Side chains at the interface of a nanobody and SSRP1

The starting design was a nanobody of 112 residues, set against the FACT complex subunit SSRP1/POB3 N-terminal PH domain-containing protein of flowering plants.

Target sequence: MLCLVAMEIRGRKNPGQLKIFSGGILWKKQGGGKAVEVDKADIVGVTWMKVPKTNQLGVQIKDGLYYKFIGFRDQDVTSLTNYFQNTCGLTPAEKQLSVSGRNWGEVDLSGQ

Starting nanobody: EVQLVESGGGLVQAGGSLRLSCVASGISIKGYASAWYRQPPGNERDWVATIKNLGPDYADSVKGRFTVSRDNAKNTLYLQMNSLEPEDTATYYCWDSKEMIWGQGTLVTVSS

The two are predicted to dock like this:
Amino acid sequence: MLCLVAMEIRGRKNPGQLKIFSGGILWKKQGGGKAVEVDKADIVGVTWMKVPKTNQLGVQIKDGLYYKFIGFRDQDVTSLTNYFQNTCGLTPAEKQLSVSGRNWGEVDLSGQ
Amino acid sequence: EVQLVESGGGLVQAGGSLRLSCVASGISIKGYASAWYRQPPGNERDWVATIKNLGPDYADSVKGRFTVSRDNAKNTLYLQMNSLEPEDTATYYCWDSKEMIWGQGTLVTVSS
């Protein structure tokens, strides 16, 4: 499965593609130069956020890193939720901004 | 109010055992990933173990000595720690993937 999605880095959107496989997920920046590979064993949490016209995915890593991906279609949410549940053993949570003030440090992405 | 409360920490001699508990209230932890972390004195918070729907996973330093488990009826996460070593001395925290929140921590001190 391949999704055309941006990864957010320091508040900026970086277009790219997300691929899922039996061992985890791989995101590659459009035009090359950057790739992020995450072993499914390193994922400790997954979060969906529905925003106008699209969906965002948060992936919490065991070492404290947090990856945010932007631009998922509703049908992608269904497919990826099944992947996380069935392949990674993770039920995605839904984030609500009004109750999210206790998130893991608003997950610092500055340490990439 | 969503809350995680750790207990069971204390002073123990090397080679001993302790069982930590983390009681969740305000949410059900069933179906979501839960994790234990530890912060040794003067150091960063380190991942210890995760329990997911497909089973547990452990840091290399604790494999074979620690066992994470969950009692859904009591909404409680456990960490059984055997063959304790002085290097296991730390404040132990539970973490919940649904709300992405931490408990307050429980101190474990392992003496020689």

Numbering runs sequentially along each chain, with no antibody scheme. All structures were computed, and every verdict came from a predicted interface score rather than a measured affinity.

The nanobody's CDR1 lay against target Thr91 and Ala93, while CDR2 reached Lys40, Ile43, Val44, Gly89 and Leu90. CDR3 rested on target Val44, Gln60 and Tyr66, and the binder's framework residues Tyr37 and Trp47 met target Lys62. Each step changed the nanobody and was compared with the parent sequence, the best design up to that point.

The first step put phenylalanine in place of Trp95, a CDR3 residue packed against target Val44 and Gln60. The result was a large predicted loss, with no reliable pose. The smaller ring may have covered this patch too poorly.

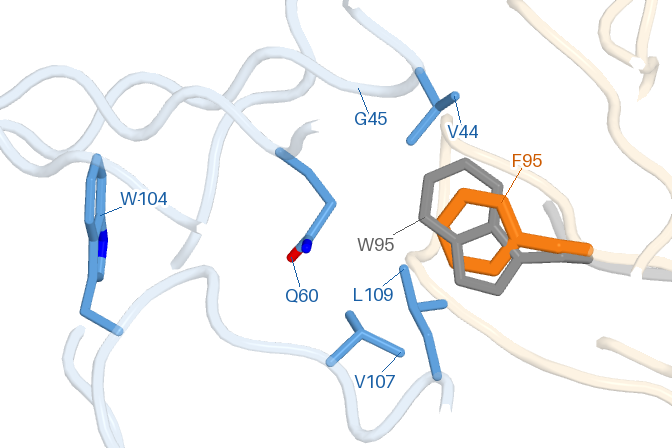
Phenylalanine in place of Trp95 near target Val44, Gln60 and Trp104, with the old side chain gray, the new one orange and target residues blue. These views use one predicted model apiece and draw its polar contacts as dashes; only those that persist from model to model count as bonds in the text.

Next came phenylalanine in place of CDR3 Ser97, which only grazed target Val44, Gly45 and Ala93. The design ranked far worse and could not be placed with confidence. A lightly touching serine may still have had little room to grow.

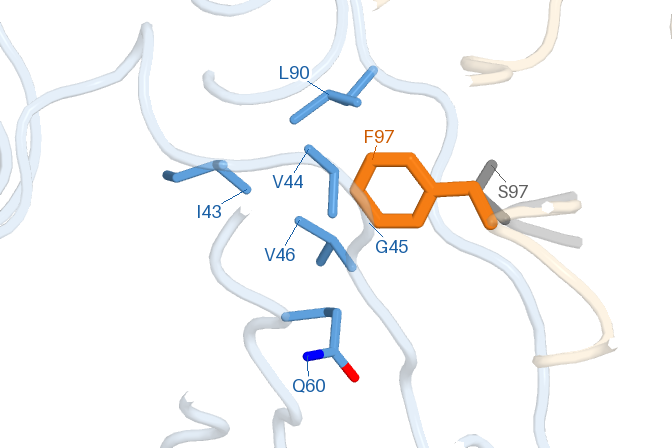
Phenylalanine in place of Ser97, overlaid on the parent's pose, near target Val44, Gly45 and Val46.

In CDR1, valine was tried in place of Ala33, which brushed target Val44 and Leu90. This swap was expected to hurt. Valine packed against both residues, so closer contact was no guarantee of improvement, and its branched side chain may have crowded the site.

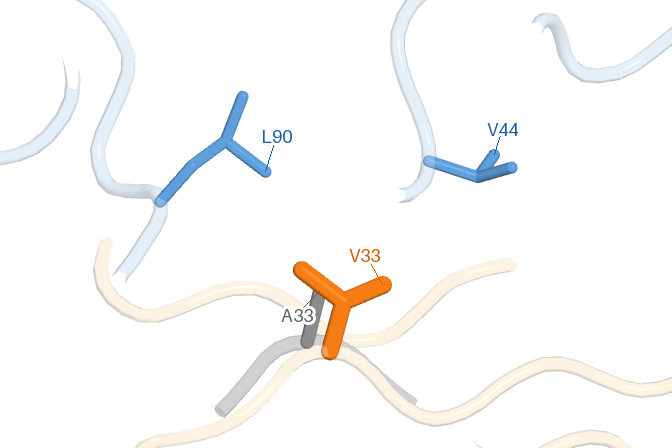
Valine in place of Ala33 beside target Val44 and Leu90.

Arginine then went in place of CDR2 Asp57, which had faint contact with target Ala41. It was far inferior by the score, and its position on the target became uncertain. The swap reversed a charge and added length, but so slight a contact did not explain the loss.

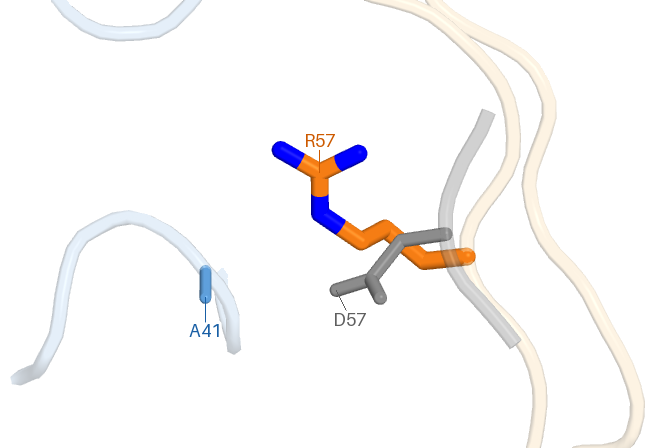
Arginine in place of Asp57 near target Ala41.

The following step put leucine in place of CDR2 Asn53, which lay on target Gly89 and shared a backbone hydrogen bond with it. This brought a predicted gain, and Leu53 entered the parent sequence. Both contacts persisted, since a backbone bond needs no particular side chain. Leucine may have covered the target loop better, though the contacts did not show why.

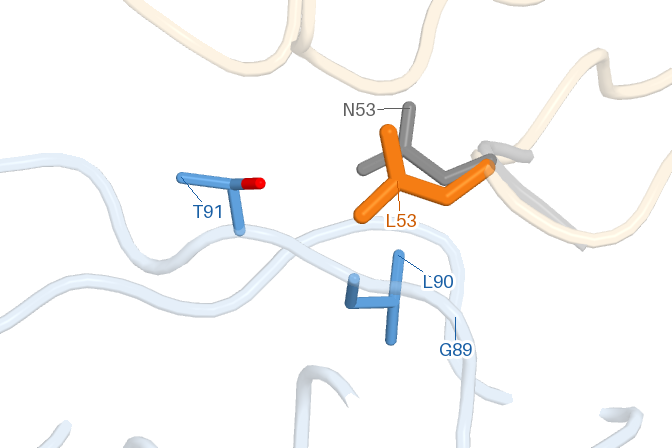
Leucine in place of Asn53 beside target Gly89, Leu90 and Thr91.

Three swaps came together: asparagine in place of Tyr32, tyrosine in place of Ala33 and aspartate in place of CDR3 Lys98. Tyr32 had packed on target Thr91 and Ala93, Ala33 had skimmed Val44 and Leu90, and Lys98 had skimmed Ala93 and Lys95. The variant ranked much worse and had no dependable pose. Lost aromatic packing and crowding at position 33 were both plausible causes.

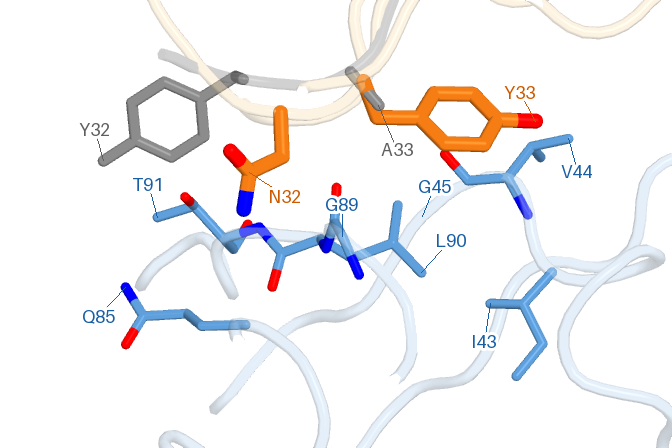
Asparagine in place of Tyr32 and tyrosine in place of Ala33, overlaid on the parent's pose, near target Val44, Leu90 and Thr91.

Glutamine in place of Lys98 was then tested alone, again at the edge of target Ala93 and Lys95. It was predicted to weaken binding greatly, and no convincing arrangement emerged. The lysine's marginal contacts offered no explanation.

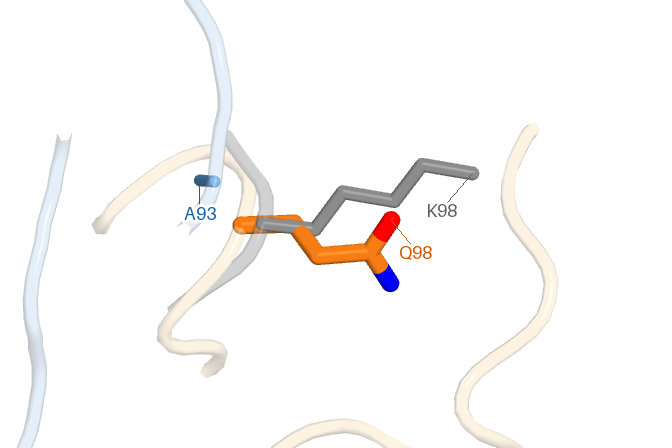
Glutamine in place of Lys98 near target Ala93.

Its neighbor was next, with tryptophan in place of Glu99, which formed a salt bridge with target Lys95. A large predicted loss followed, and the docking became unreliable. Trading a charge partner for a bulky neutral ring was the likely cost.

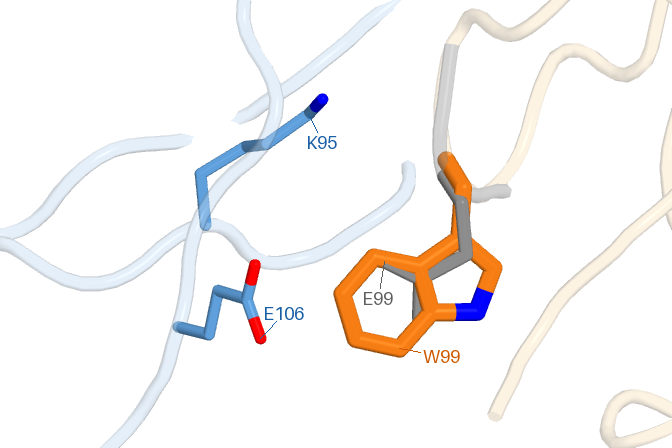
Tryptophan in place of Glu99 near target Lys95 and Glu106.

Another step combined asparagine in place of Gly31, asparagine in place of Lys52 and glutamine in place of Lys98. The backbone of Gly31 had bonded to target Thr91. Lys52 had hydrogen-bonded to the backbone of target Lys40 and Ile43 and packed on Leu90, while Lys98 lay lightly against Ala93 and Lys95. The combination ranked better, and all three were carried forward. Positions 31 and 98 kept their contacts, but Asn52 now bonded to the backbone of target Cys88 and packed on Gly89, and binder Leu54 gained contact with Cys88. This closer fit to the loop may have helped, although the step could not divide the credit. Gln98, costly alone, was tolerated in this company.

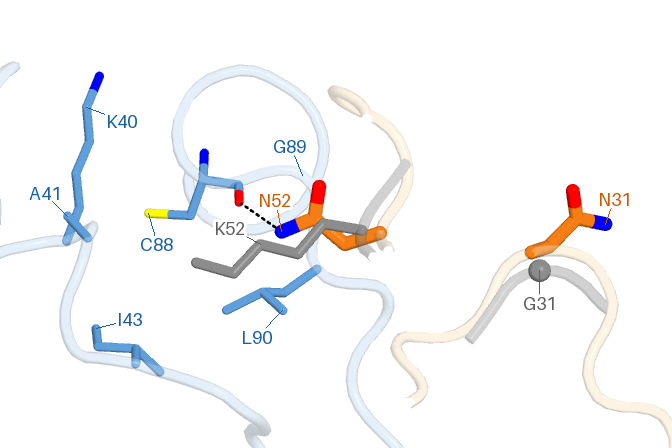
Asparagine in place of both Lys52 and Gly31, with target Lys40, Ile43, Cys88, Gly89 and Leu90.

The new parent received lysine in place of Asn52, serine in place of Leu53 and glutamine in place of Met100. The first two had held target Cys88 and Gly89, and Met100 in CDR3 had packed on Gln60 and Tyr66. The result was much inferior by the score. Lys52 returned to its former partners, Ser53 added a bond to the Gly89 backbone, Gln100 bonded to target Thr47 and Asn103, and binder Tyr32 packed on Ala93. The new hydrogen bonds apparently did not repay the contacts surrendered.

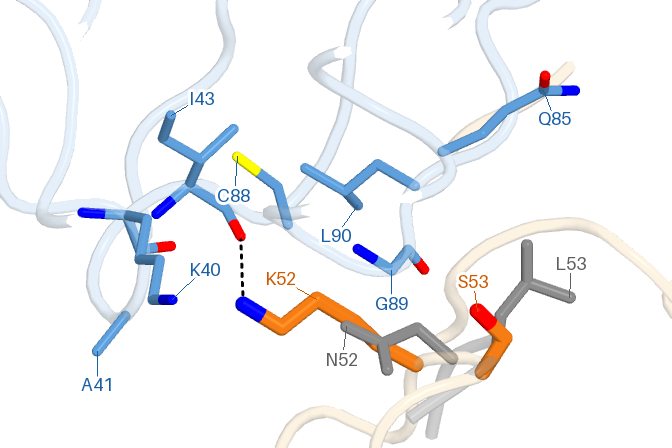
Lysine in place of Asn52 and serine in place of Leu53, with target Lys40, Ile43, Cys88 and Gly89.

Serine in place of Leu54 was joined by tyrosine in place of Trp95 and phenylalanine in place of Met100. Leu54 had rested on target Cys88 and Gly89, Trp95 on Val44, Gln60 and Trp104, and Met100 on Gln60 and Tyr66. These swaps were expected to hurt badly, and no pose was trustworthy. Shrinking Trp95 was again a suspect, though it was not isolated here.

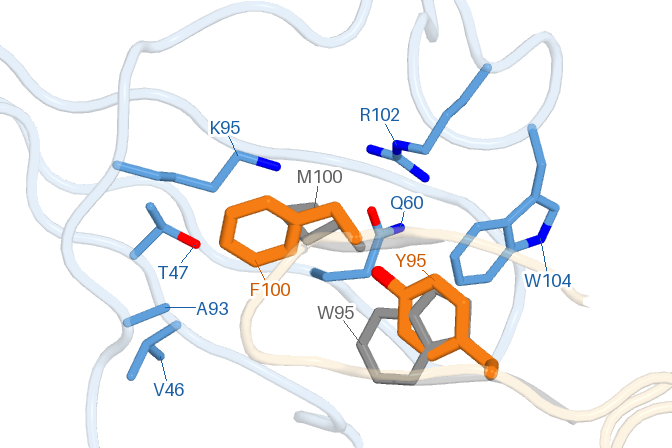
Phenylalanine in place of Met100 and tyrosine in place of Trp95, overlaid on the parent's pose, near target Thr47, Gln60 and Trp104.

Then came phenylalanine in place of Ala33, close to target Val44 and Leu90, with threonine in place of Asn52 and histidine in place of Leu53, the pair on Cys88 and Gly89. The design ranked far worse, without a settled pose. Bulk at position 33 or a disturbed CDR2 could have been responsible.

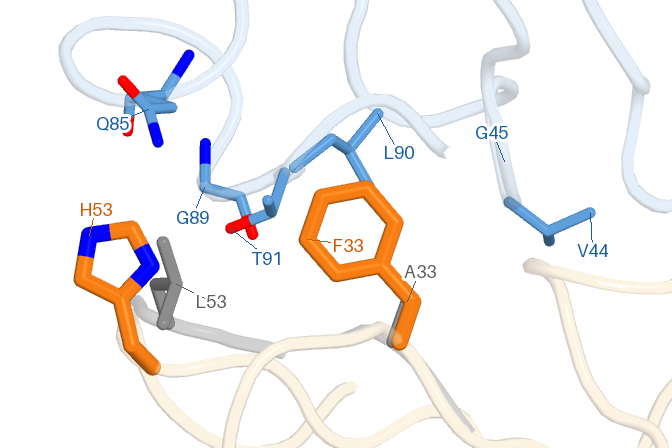
Histidine in place of Leu53 and phenylalanine in place of Ala33, overlaid on the parent's pose, near target Val44, Gly89 and Leu90.

Valine in place of Ala33 returned alongside glycine in place of Leu54 and aspartate in place of Ser97. Ala33 had bordered target Val44 and Leu90, Leu54 had covered Cys88 and Gly89, and Ser97 had grazed Val44, Gly45, Thr47 and Ala93. The predicted loss was large and the placement doubtful. Valine had already ranked worse alone, and a stripped side chain and a charge beside a mostly nonpolar patch may have added to the cost.

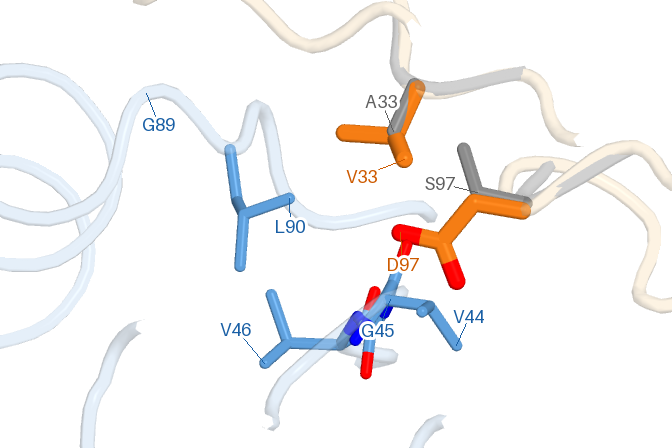
Aspartate in place of Ser97 and valine in place of Ala33, overlaid on the parent's pose, near target Val44, Gly45 and Leu90.

A further step put glutamate in place of CDR1 Lys30, which had no lasting target contact, with lysine in place of Asn52 and asparagine in place of Leu53, both on the target's Cys88 and Gly89 stretch. It was predicted to weaken binding sharply and gave no credible pose. Undoing both CDR2 changes was a likely contributor.

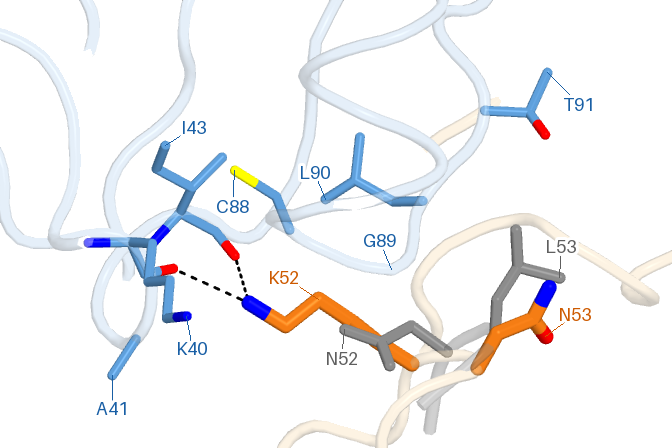
Lysine in place of Asn52 and asparagine in place of Leu53, with target Lys40, Cys88 and Gly89.

Glutamate was tried alone in place of Leu54, which packed on target Cys88 and Gly89. It ranked worse. Glu54 kept that packing, but binder Asn52 lost its bond to Cys88. Target residues 85 to 88 end a helix, where exposed carbonyl oxygens could repel an acid.

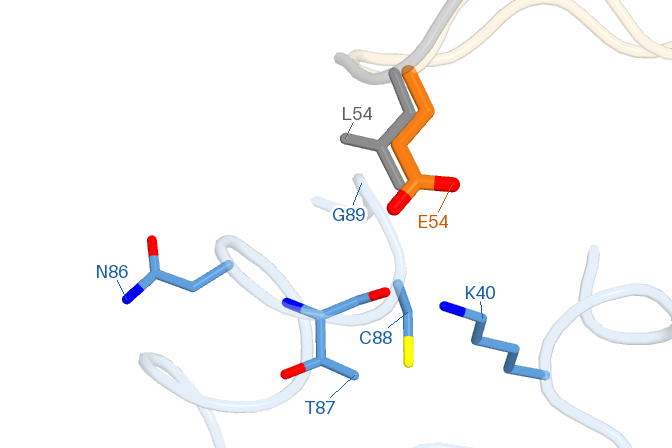
Glutamate in place of Leu54 near target Asn86, Thr87, Cys88 and Gly89.

Aspartate in place of Leu54 probed the same contact with target Cys88 and Gly89. Here the predicted loss was large. Asp54 packed on Gly89 and bonded to its backbone, but left Cys88, and the bond from binder Asn52 vanished again. The shorter acid seemed to suit the helix end even less.

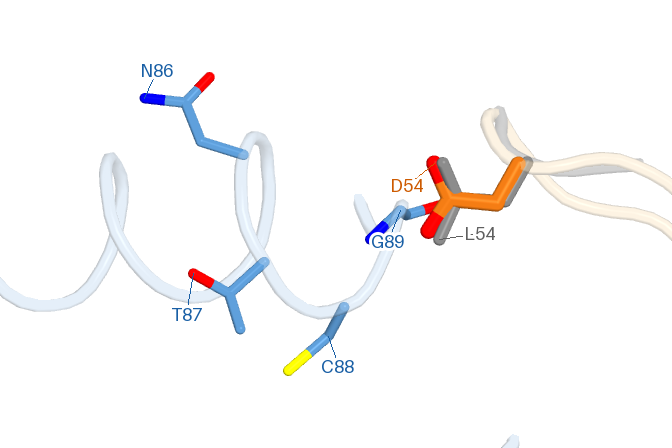
Aspartate in place of Leu54 near target Asn86, Thr87, Cys88 and Gly89.

Lysine then went in place of Asn52 by itself, changing the residue that bonded to target Cys88 and lay on Gly89. The variant was inferior by the score. Lys52 reached back to target Lys40, Ile43 and Leu90, while binder Leu54 lost Cys88. This isolated a benefit of asparagine, probably from holding CDR2 against the helix end.

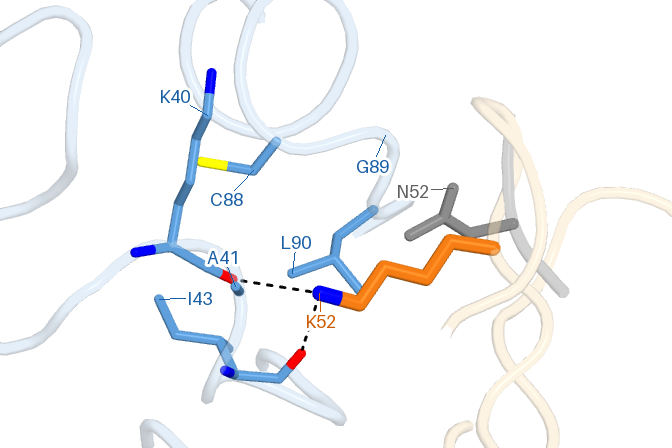
Lysine in place of Asn52 among target Lys40, Ile43, Cys88, Gly89 and Leu90.

The next step introduced asparagine in place of CDR1 Ser34, lysine in place of Leu54 and arginine in place of Met100. Ser34 had no steady partner, Leu54 packed on target Cys88 and Gly89, and Met100 on Gln60 and Tyr66. The set was predicted to strengthen binding and became the parent sequence. Asn34 still made no regular contact. Lys54 bonded to the backbone of target Asn86 and packed on Thr87, Cys88 and Gly89, while Arg100 bonded to Gln60 and stayed on Tyr66. A positive charge at the helix end would fit the losses with acids, but no swap was isolated.

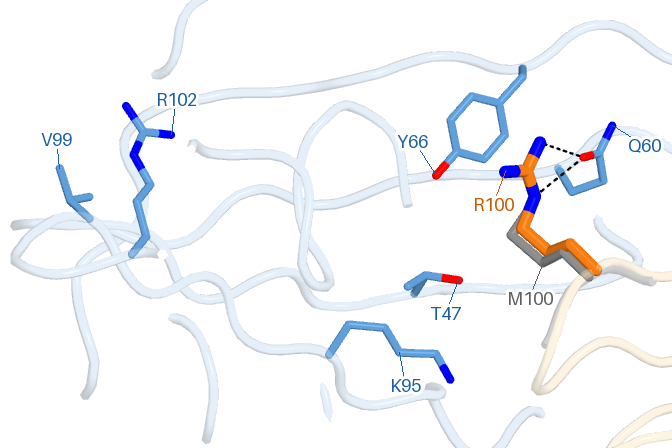
Arginine in place of Met100 near target Thr47, Gln60 and Tyr66.

That parent was given phenylalanine in place of Tyr32, aspartate in place of Leu53 and tryptophan in place of Arg100. These had touched target Thr91, Gly89, and Gln60 with Tyr66, respectively. The design ranked far worse and could not be docked reliably. An acid near the helix end or the removal of arginine's hydrogen bond may have contributed.

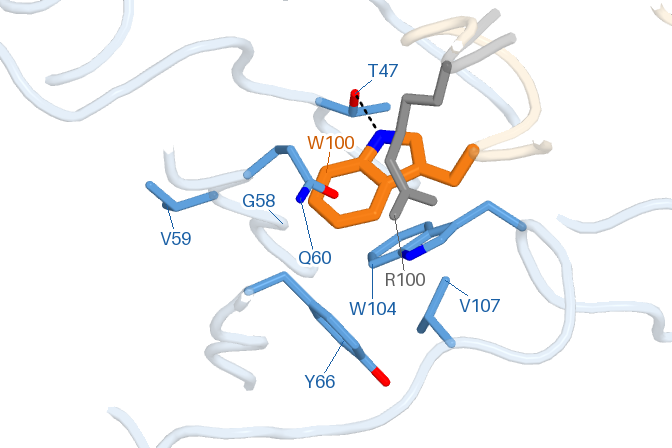
Tryptophan in place of Arg100 near target Thr47, Gln60 and Tyr66.

The best design overall carried Asn31, Asn34, Asn52, Leu53, Lys54, Gln98 and Arg100. It ranked far better than the start, and its predicted interface was confident.

Final nanobody: EVQLVESGGGLVQAGGSLRLSCVASGISIKNYANAWYRQPPGNERDWVATINLKGPDYADSVKGRFTVSRDNAKNTLYLQMNSLEPEDTATYYCWDSQERIWGQGTLVTVSS

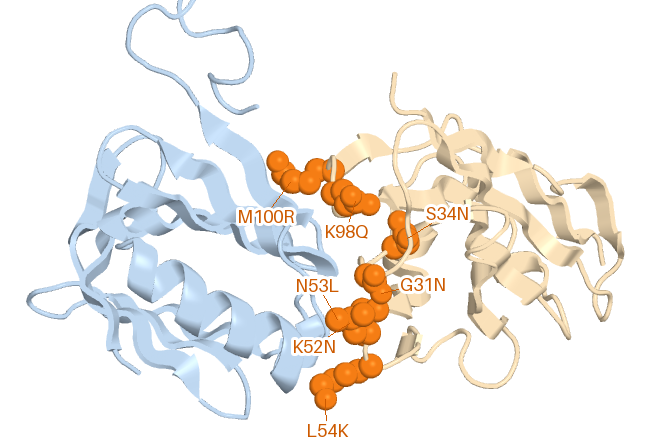
The final complex, with the target pale blue, the binder pale orange and side chains that differ from the start as orange spheres.

The predictions favored a CDR2 fitted to the target's helix end and loop, from Asn86 to Leu90. That meant asparagine at binder position 52 for the Cys88 backbone, leucine at 53 over Gly89, and no acid at 54. In CDR3 they favored the large ring of Trp95 on target Val44 and Gln60, and the negative charge of Glu99 opposite target Lys95. Long, positive side chains at binder positions 54 and 100 were supported only as part of a combination.

The best model also kept binder Asn31 and Tyr32 on target Thr91, and framework Tyr37 and Trp47 on target Lys62, although the framework pair was never varied. The predictions disfavored added bulk at binder positions 33 and 97 and arginine at 57, so lightly touching positions were not free to change. An extra contact or hydrogen bond was not, by itself, enough for a predicted gain.